# Fitting a minibinder to a DUF1894 protein

The target is a DUF1894 domain-containing protein from Methanomicrobiales, possibly one domain of a longer chain.

Target sequence: MMQGGRDLSPERITVSEDVVSYVEGRDCDFRVCTSCGGPILLPIAVKSPKYTDVQVRAGRRTIYISMYQAPYLDTIGMEMVPSYYRE

Starting sequence of the 64-residue helical minibinder: SEEESTLEGGRLLQQGDPRAFMRILRAAERAHARAGGERRRNLRDIIAALWSLFHEYLIDVAQQ

The predicted pose of the binder on its target:
Amino acid sequence: MMQGGRDLSPERITVSEDVVSYVEGRDCDFRVCTSCGGPILLPIAVKSPKYTDVQVRAGRRTIYISMYQAPYLDTIGMEMVPSYYRE
Amino acid sequence: SEEESTLEGGRLLQQGDPRAFMRILRAAERAHARAGGERRRNLRDIIAALWSLFHEYLIDVAQQ
């Protein structure tokens, strides 16, 4: 069940420190994309953000999240990063 | 490279070319079938990312 603006608040979503380091090292913005296996963190060059996306800060970068997914997402962790992007 | 496949796939869908996109996805699936070890795990994640892009593309098209 979605609740009002508090559920869409970007301050409620935690970006783990290792994801912050990863995103800053890639020097681009990212988007949380949906999949059958759960959320996937992809560069915005791969999937462009929508104007309705929630924006969450990751250091000096932005992570975009679908307004439909954001209420159900508490933490953005390294499990969301595909293996081929990991160092 | 694996990163290049998902970037190209995303670009093709942004251009409205799902046929070309599906060729990339099918090539990744064929490569996955032949791969082992770390390469196979990477291709599994590439394929998951490509399917995520395609499903979101279909949703976007349906909402036009």

The site on the target spans strand residues such as Arg31, Cys33 and Leu42, a loop carrying Val46 and Lys47, and a helical stretch around Tyr84. All structures and outcomes here are computed, and no binding has been measured.

Each round mutates the binder and compares the variant with the current lead, the best design so far.

## Helix 3 and the target's strands

Round 1. What is the net effect on predicted binding of changing serine 52 to alanine?

Prediction: a net gain. The starting design cannot be placed reliably on the target, whereas this variant docks with Ala52, in helix 3, against target Ser35. Removing a hydroxyl may make this small side chain easier to bury. The variant becomes the current lead.

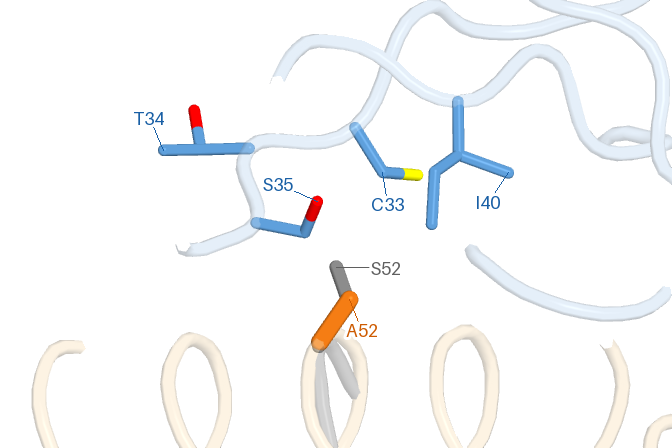
Serine 52 to alanine, with the old side chain in gray, the new one in orange, and target Cys33, Thr34, Ser35 and Ile40 in blue. In every panel, a dashed line is a polar contact in that particular model; the text counts only contacts that most of the models share.

## The tip of helix 1

Round 2. Would a variant taking glutamate 2 to leucine be expected to outcompete the current lead?

Prediction: no, it would plausibly lose by a wide margin. Binder Glu2 has no consistent partner on the target, yet with leucine the binder's placement becomes uncertain. The contacts do not explain why.

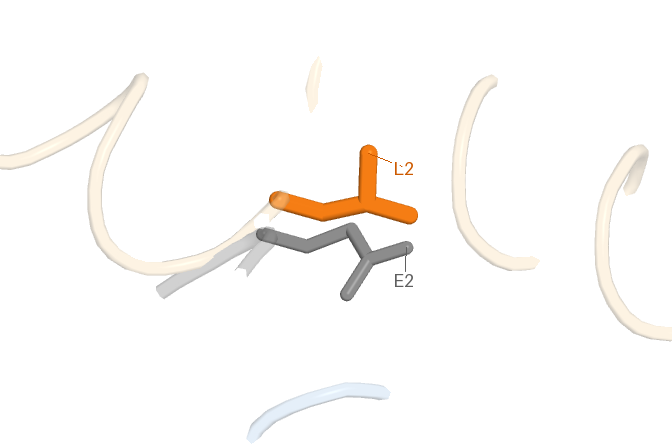
Glutamate 2 to leucine, with no target residue near enough to draw.

## Along helix 3

Round 3. Is it true that changing aspartate 45 to serine leaves modelled binding unaffected?

Prediction: no, binding drops sharply. Binder Asp45 nestles against target Pro82 and Tyr84 and hydrogen-bonds to Ser83, including its backbone. Serine, shorter and uncharged, probably cannot reproduce those bonds, and no dependable complex emerges.

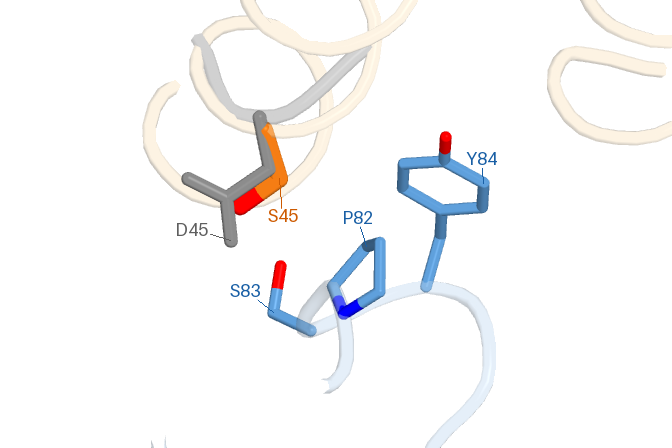
Aspartate 45 to serine, overlaid on the earlier pose beside target Pro82, Ser83 and Tyr84.

Round 4. Where does aspartate 45 to glutamate belong: predicted stronger binder, weaker binder or no change?

Prediction: a much weaker binder. Glutamate keeps the charge but adds a methylene, and the binder no longer docks convincingly. The bonds to target Ser83 seem to depend on exactly where the carboxylate sits.

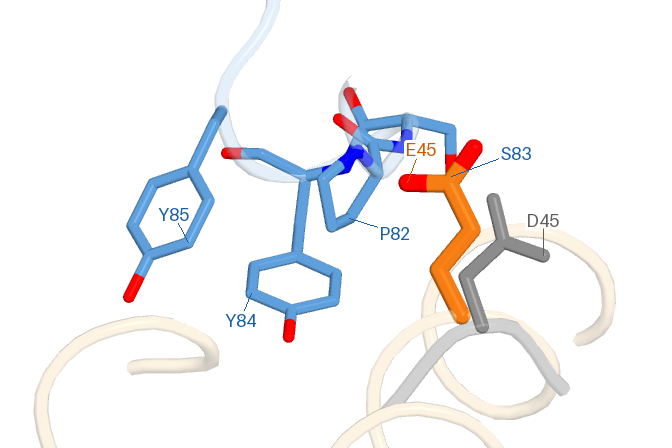
Aspartate 45 to glutamate, overlaid on the earlier pose near target Pro82 through Tyr85.

Round 5. What happens to predicted binding on changing leucine 53 to methionine and glutamate 56 to phenylalanine?

Prediction: a large net loss. In the lead, Leu53 rests on target Val46 and Lys47. Binder Glu56 forms a salt bridge with target Arg31, hydrogen-bonds to the Thr34 backbone and touches Lys47. The variant has no reliable placement. Phenylalanine can make neither polar bond, though the more flexible methionine may also contribute.

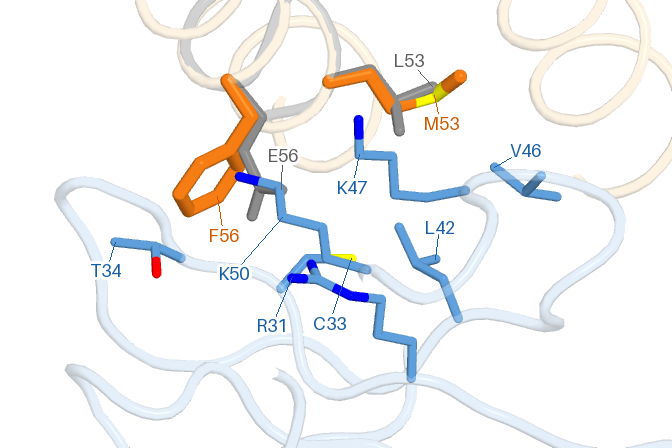
Leucine 53 to methionine and glutamate 56 to phenylalanine, overlaid on the earlier pose near target Arg31, Thr34, Val46 and Lys47.

Round 6. Would changing glutamate 38 to arginine and arginine 41 to serine be expected to beat the current lead?

Prediction: yes, plausibly it would. Binder Glu38 has no regular partner, while Arg38 reaches the backbone of target Arg86 with a hydrogen bond. Position 41 only grazes target Ser83 either way. Elsewhere, binder Gln14 gains a hydrogen bond to target Ser48. Arginine's positive charge may suit nearby target Glu87, but neither mutation is tested alone. Both carry forward.

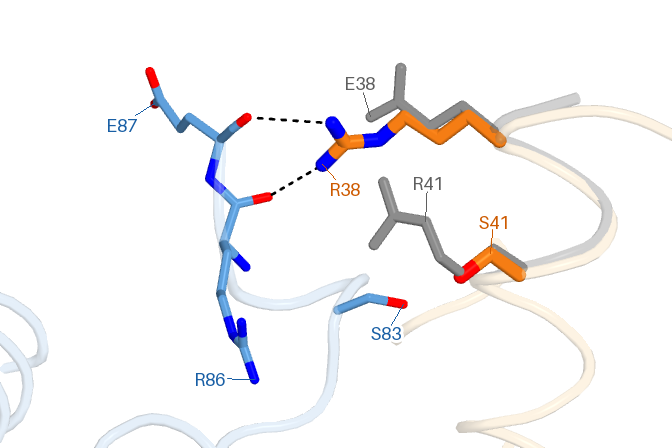
Glutamate 38 to arginine and arginine 41 to serine, with target Ser83, Arg86 and Glu87.

Round 7. Does isoleucine 46 to phenylalanine leave modelled binding where it is?

Prediction: no, binding rises greatly. Both side chains lie against target Tyr84, but an aromatic ring may offer it a broader surface. The wider interface shifts too: binder Thr6 now meets target Val46 and hydrogen-bonds to Tyr84, and binder Ala52 reaches target Cys33. The hydrogen bonds gained in round 6 disappear, as does binder Leu53's contact with target Lys47. Phe46 joins the lead.

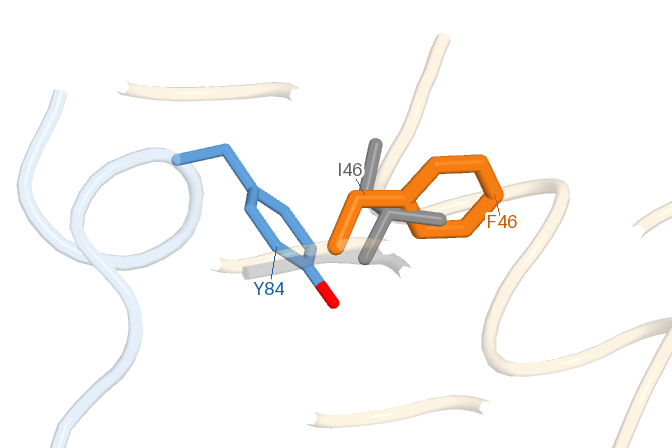
Isoleucine 46 to phenylalanine, beside target Tyr84.

## Across the face of helices 1 and 3

Round 8. Do glutamate 2 to proline and leucine 53 to valine make predicted binding stronger, weaker or unchanged?

Prediction: much weaker. Binder Glu2 now touches target Tyr84, and proline does too. Binder Leu53 fits against target Leu42 and Val46, which the shorter valine only skims. Looser hydrophobic packing is a plausible cause, although both new residues can also strain a helix.

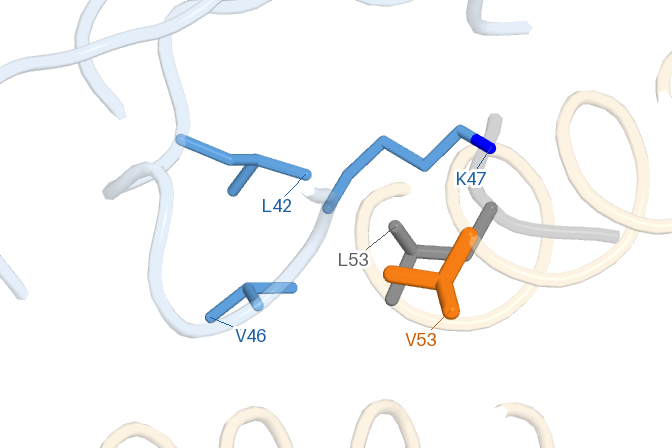
Leucine 53 to valine, with target Leu42, Val46 and Lys47.

Round 9. What is the computed net effect of alanine 52 to serine together with leucine 53 to tryptophan?

Prediction: a large loss in binding. The lead sets Ala52 against target Cys33 and Ser35, and Leu53 against target Leu42 and Val46. The variant finds no clear docking position. Serine already compares poorly in round 1, and tryptophan may crowd a space that suits leucine.

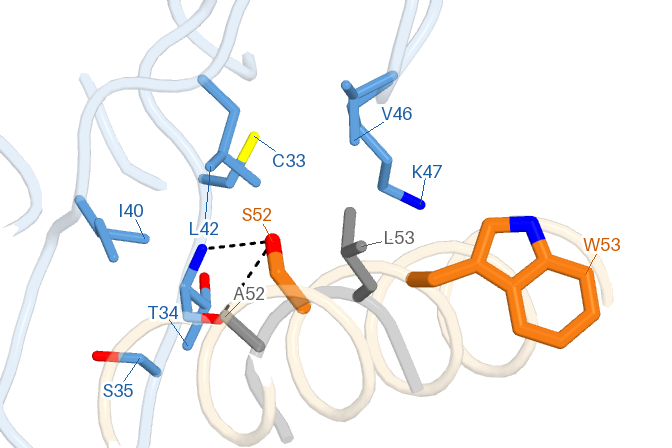
Alanine 52 to serine and leucine 53 to tryptophan, near target Cys33, Ser35, Leu42 and Val46.

Round 10. Would glutamate 56 to tyrosine be expected to outcompete the current lead?

Prediction: no, it would plausibly fall far behind. Binder Glu56 pairs with target Arg31, touches Cys33 and hydrogen-bonds to the Thr34 backbone. With tyrosine the complex is poorly defined, suggesting that a hydroxyl on a bulky, neutral ring cannot replace the carboxylate.

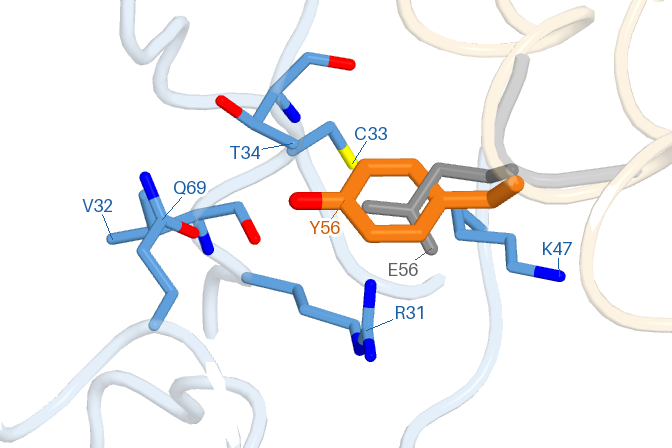
Glutamate 56 to tyrosine, overlaid on the earlier pose near target Arg31, Cys33 and Thr34.

Round 11. Is modelled binding unaffected by arginine 38 to methionine plus aspartate 45 to proline?

Prediction: no, it drops steeply. In this lead, Arg38 forms a salt bridge with target Glu87, while methionine finds no lasting partner. Binder Pro45 still touches target Tyr84 but gives up Pro82 and the bonds to Ser83. Binder Glu3 and Ala52 also lose contact with target Tyr84 and Cys33, respectively. Either mutation could be responsible, and proline may additionally distort helix 3.

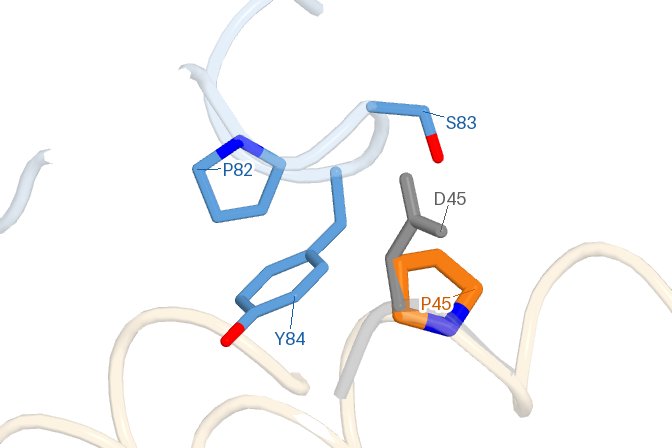
Aspartate 45 to proline, with target Pro82, Ser83 and Tyr84.

Round 12. Which bin fits glutamate 56 to phenylalanine alone: predicted stronger, weaker or no change?

Prediction: far weaker. Without the carboxylate that engages target Arg31 and Thr34, the binder cannot be positioned with confidence. The result matches tyrosine's and suggests that this mutation could have been enough for the loss in round 5.

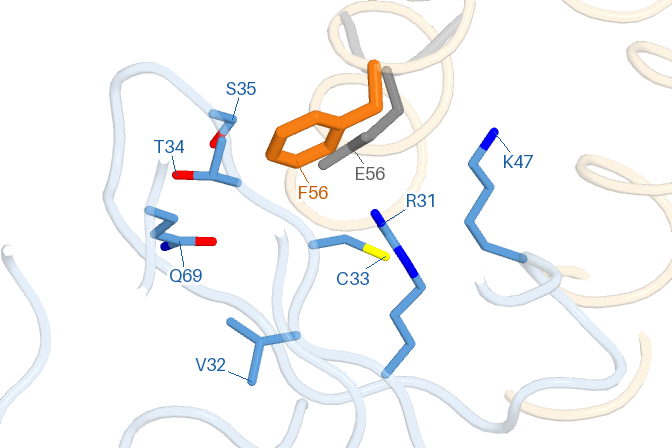
Glutamate 56 to phenylalanine, overlaid on the earlier pose near target Arg31, Cys33 and Thr34.

## Around target Tyr84 and the neighboring loop

Round 13. What is the net effect on predicted binding of glutamate 2 to lysine with serine 41 to alanine?

Prediction: essentially none. Binder position 2 leans on target Tyr84 with either charge, and position 41 still only brushes target Ser83. Neither contact appears to need the original polar group. The lead stays as it is.

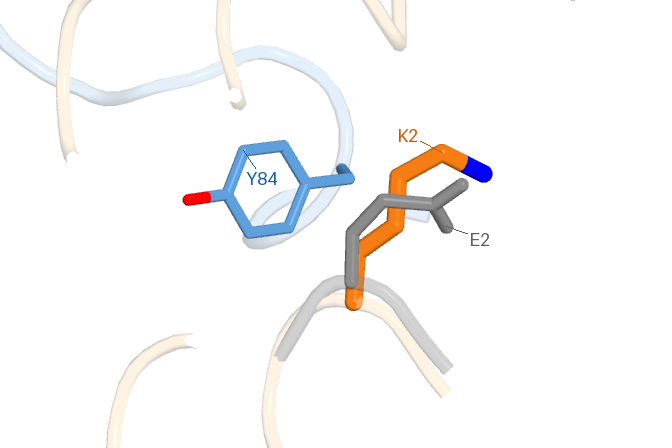
Glutamate 2 to lysine, beside target Tyr84.

Round 14. Would glutamate 2 to leucine, made in the current lead, be expected to outcompete it?

Prediction: plausibly not; they look evenly matched. Leucine preserves the contact with target Tyr84, and the lead keeps Glu2. The same mutation is very costly in round 2, so the intervening changes may have made the interface more tolerant.

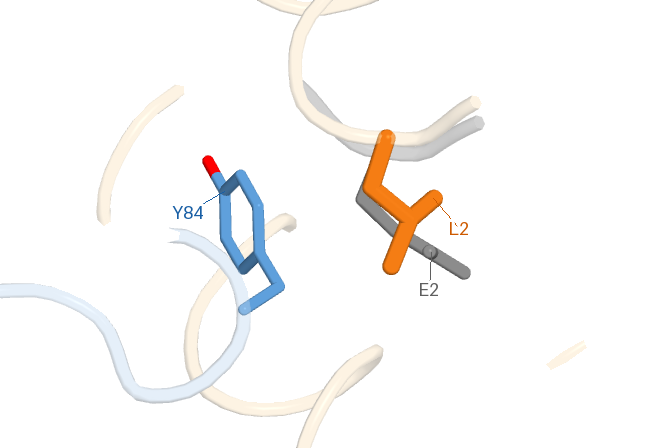
Glutamate 2 to leucine, beside target Tyr84.

Round 15. Is it true that threonine 6 to glutamate and isoleucine 59 to glutamate leave modelled binding unaffected?

Prediction: no, binding falls a long way. Binder Thr6, in helix 1, sits against target Val46 and hydrogen-bonds to Tyr84, while binder Ile59, in helix 3, scarcely reaches target Lys50. The variant has no trustworthy fit. Burying a charge at position 6 could be costly, but the two effects are not separated.

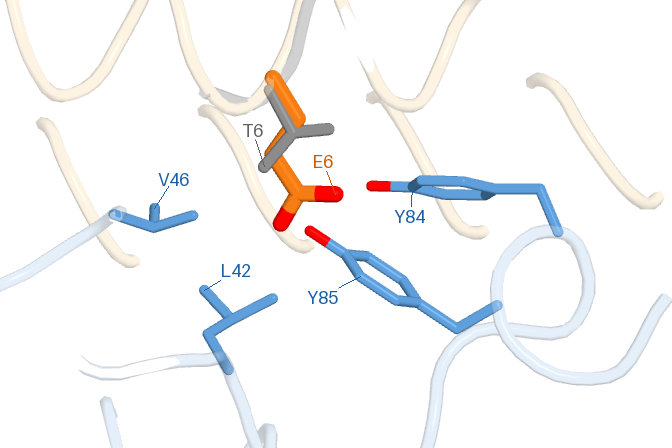
Threonine 6 to glutamate, overlaid on the earlier pose near target Leu42, Val46, Tyr84 and Tyr85.

Round 16. Does phenylalanine 46 to tyrosine sort as a predicted stronger binder, a weaker one or no change?

Prediction: no real change. Either ring lies against target Tyr84, so the shared aromatic surface seems to matter more than the added hydroxyl. Phe46 stays.

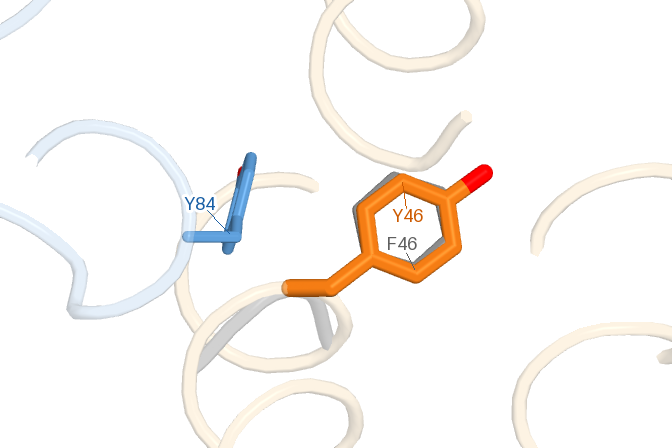
Phenylalanine 46 to tyrosine, beside target Tyr84.

Round 17. What is the computed net effect of changing threonine 6 to tyrosine?

Prediction: a large loss in binding. Threonine touches target Val46 while bonding to Tyr84, but with tyrosine the docking becomes unreliable. Its ring is probably too large for this spot and carries the hydroxyl too far out.

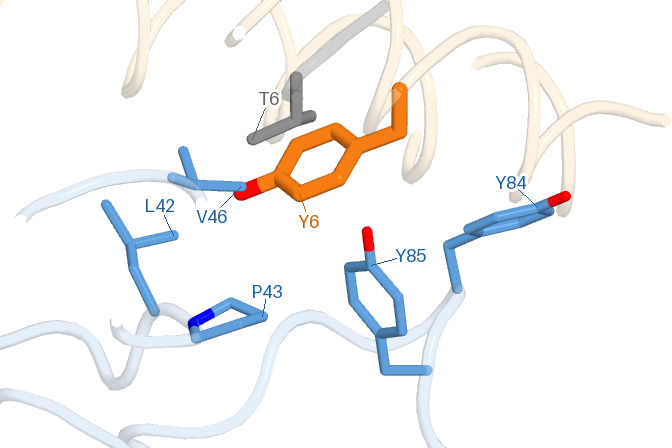
Threonine 6 to tyrosine, near target Leu42, Pro43, Val46, Tyr84 and Tyr85.

## The whole interface

The best design in the series is the round 7 variant, predicted to bind far better than the start. It combines serine 52 to alanine, glutamate 38 to arginine, arginine 41 to serine and isoleucine 46 to phenylalanine.

Final sequence: SEEESTLEGGRLLQQGDPRAFMRILRAAERAHARAGGRRRSNLRDFIAALWALFHEYLIDVAQQ

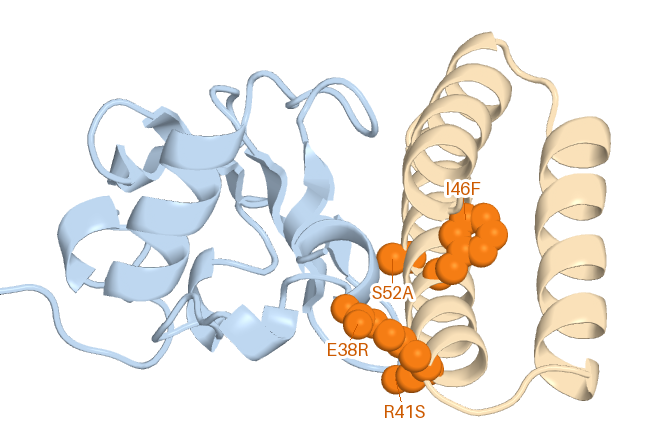
The final complex, with the target in pale blue, the binder in pale orange and side chains that differ from the start as orange spheres.

The predictions favor a binder that surrounds target Tyr84, with an aromatic ring at binder position 46, a compact threonine at 6, and an aspartate at 45 bonding to target Ser83. Farther along helix 3, they favor a small alanine at 52 and a glutamate at 56 facing target Arg31. Leucine at 53 covers target Leu42 and Val46, though its replacements are only tested alongside other mutations.

Modelled salt bridges line the edges: binder Glu3 with target Arg26, binder Arg38 with target Glu87, and binder Asp60 with target Lys47 and Lys50. Their individual worth is untested. Binder positions 2 and 41 accept some variation once the rest is in place.

The predictions argue against serine or glutamate at binder position 45, serine at 52, aromatic rings at 56 and tyrosine at 6. More tentatively, from paired mutations, they also discourage proline at 45, a charge at 6 and resizing the side chain at 53.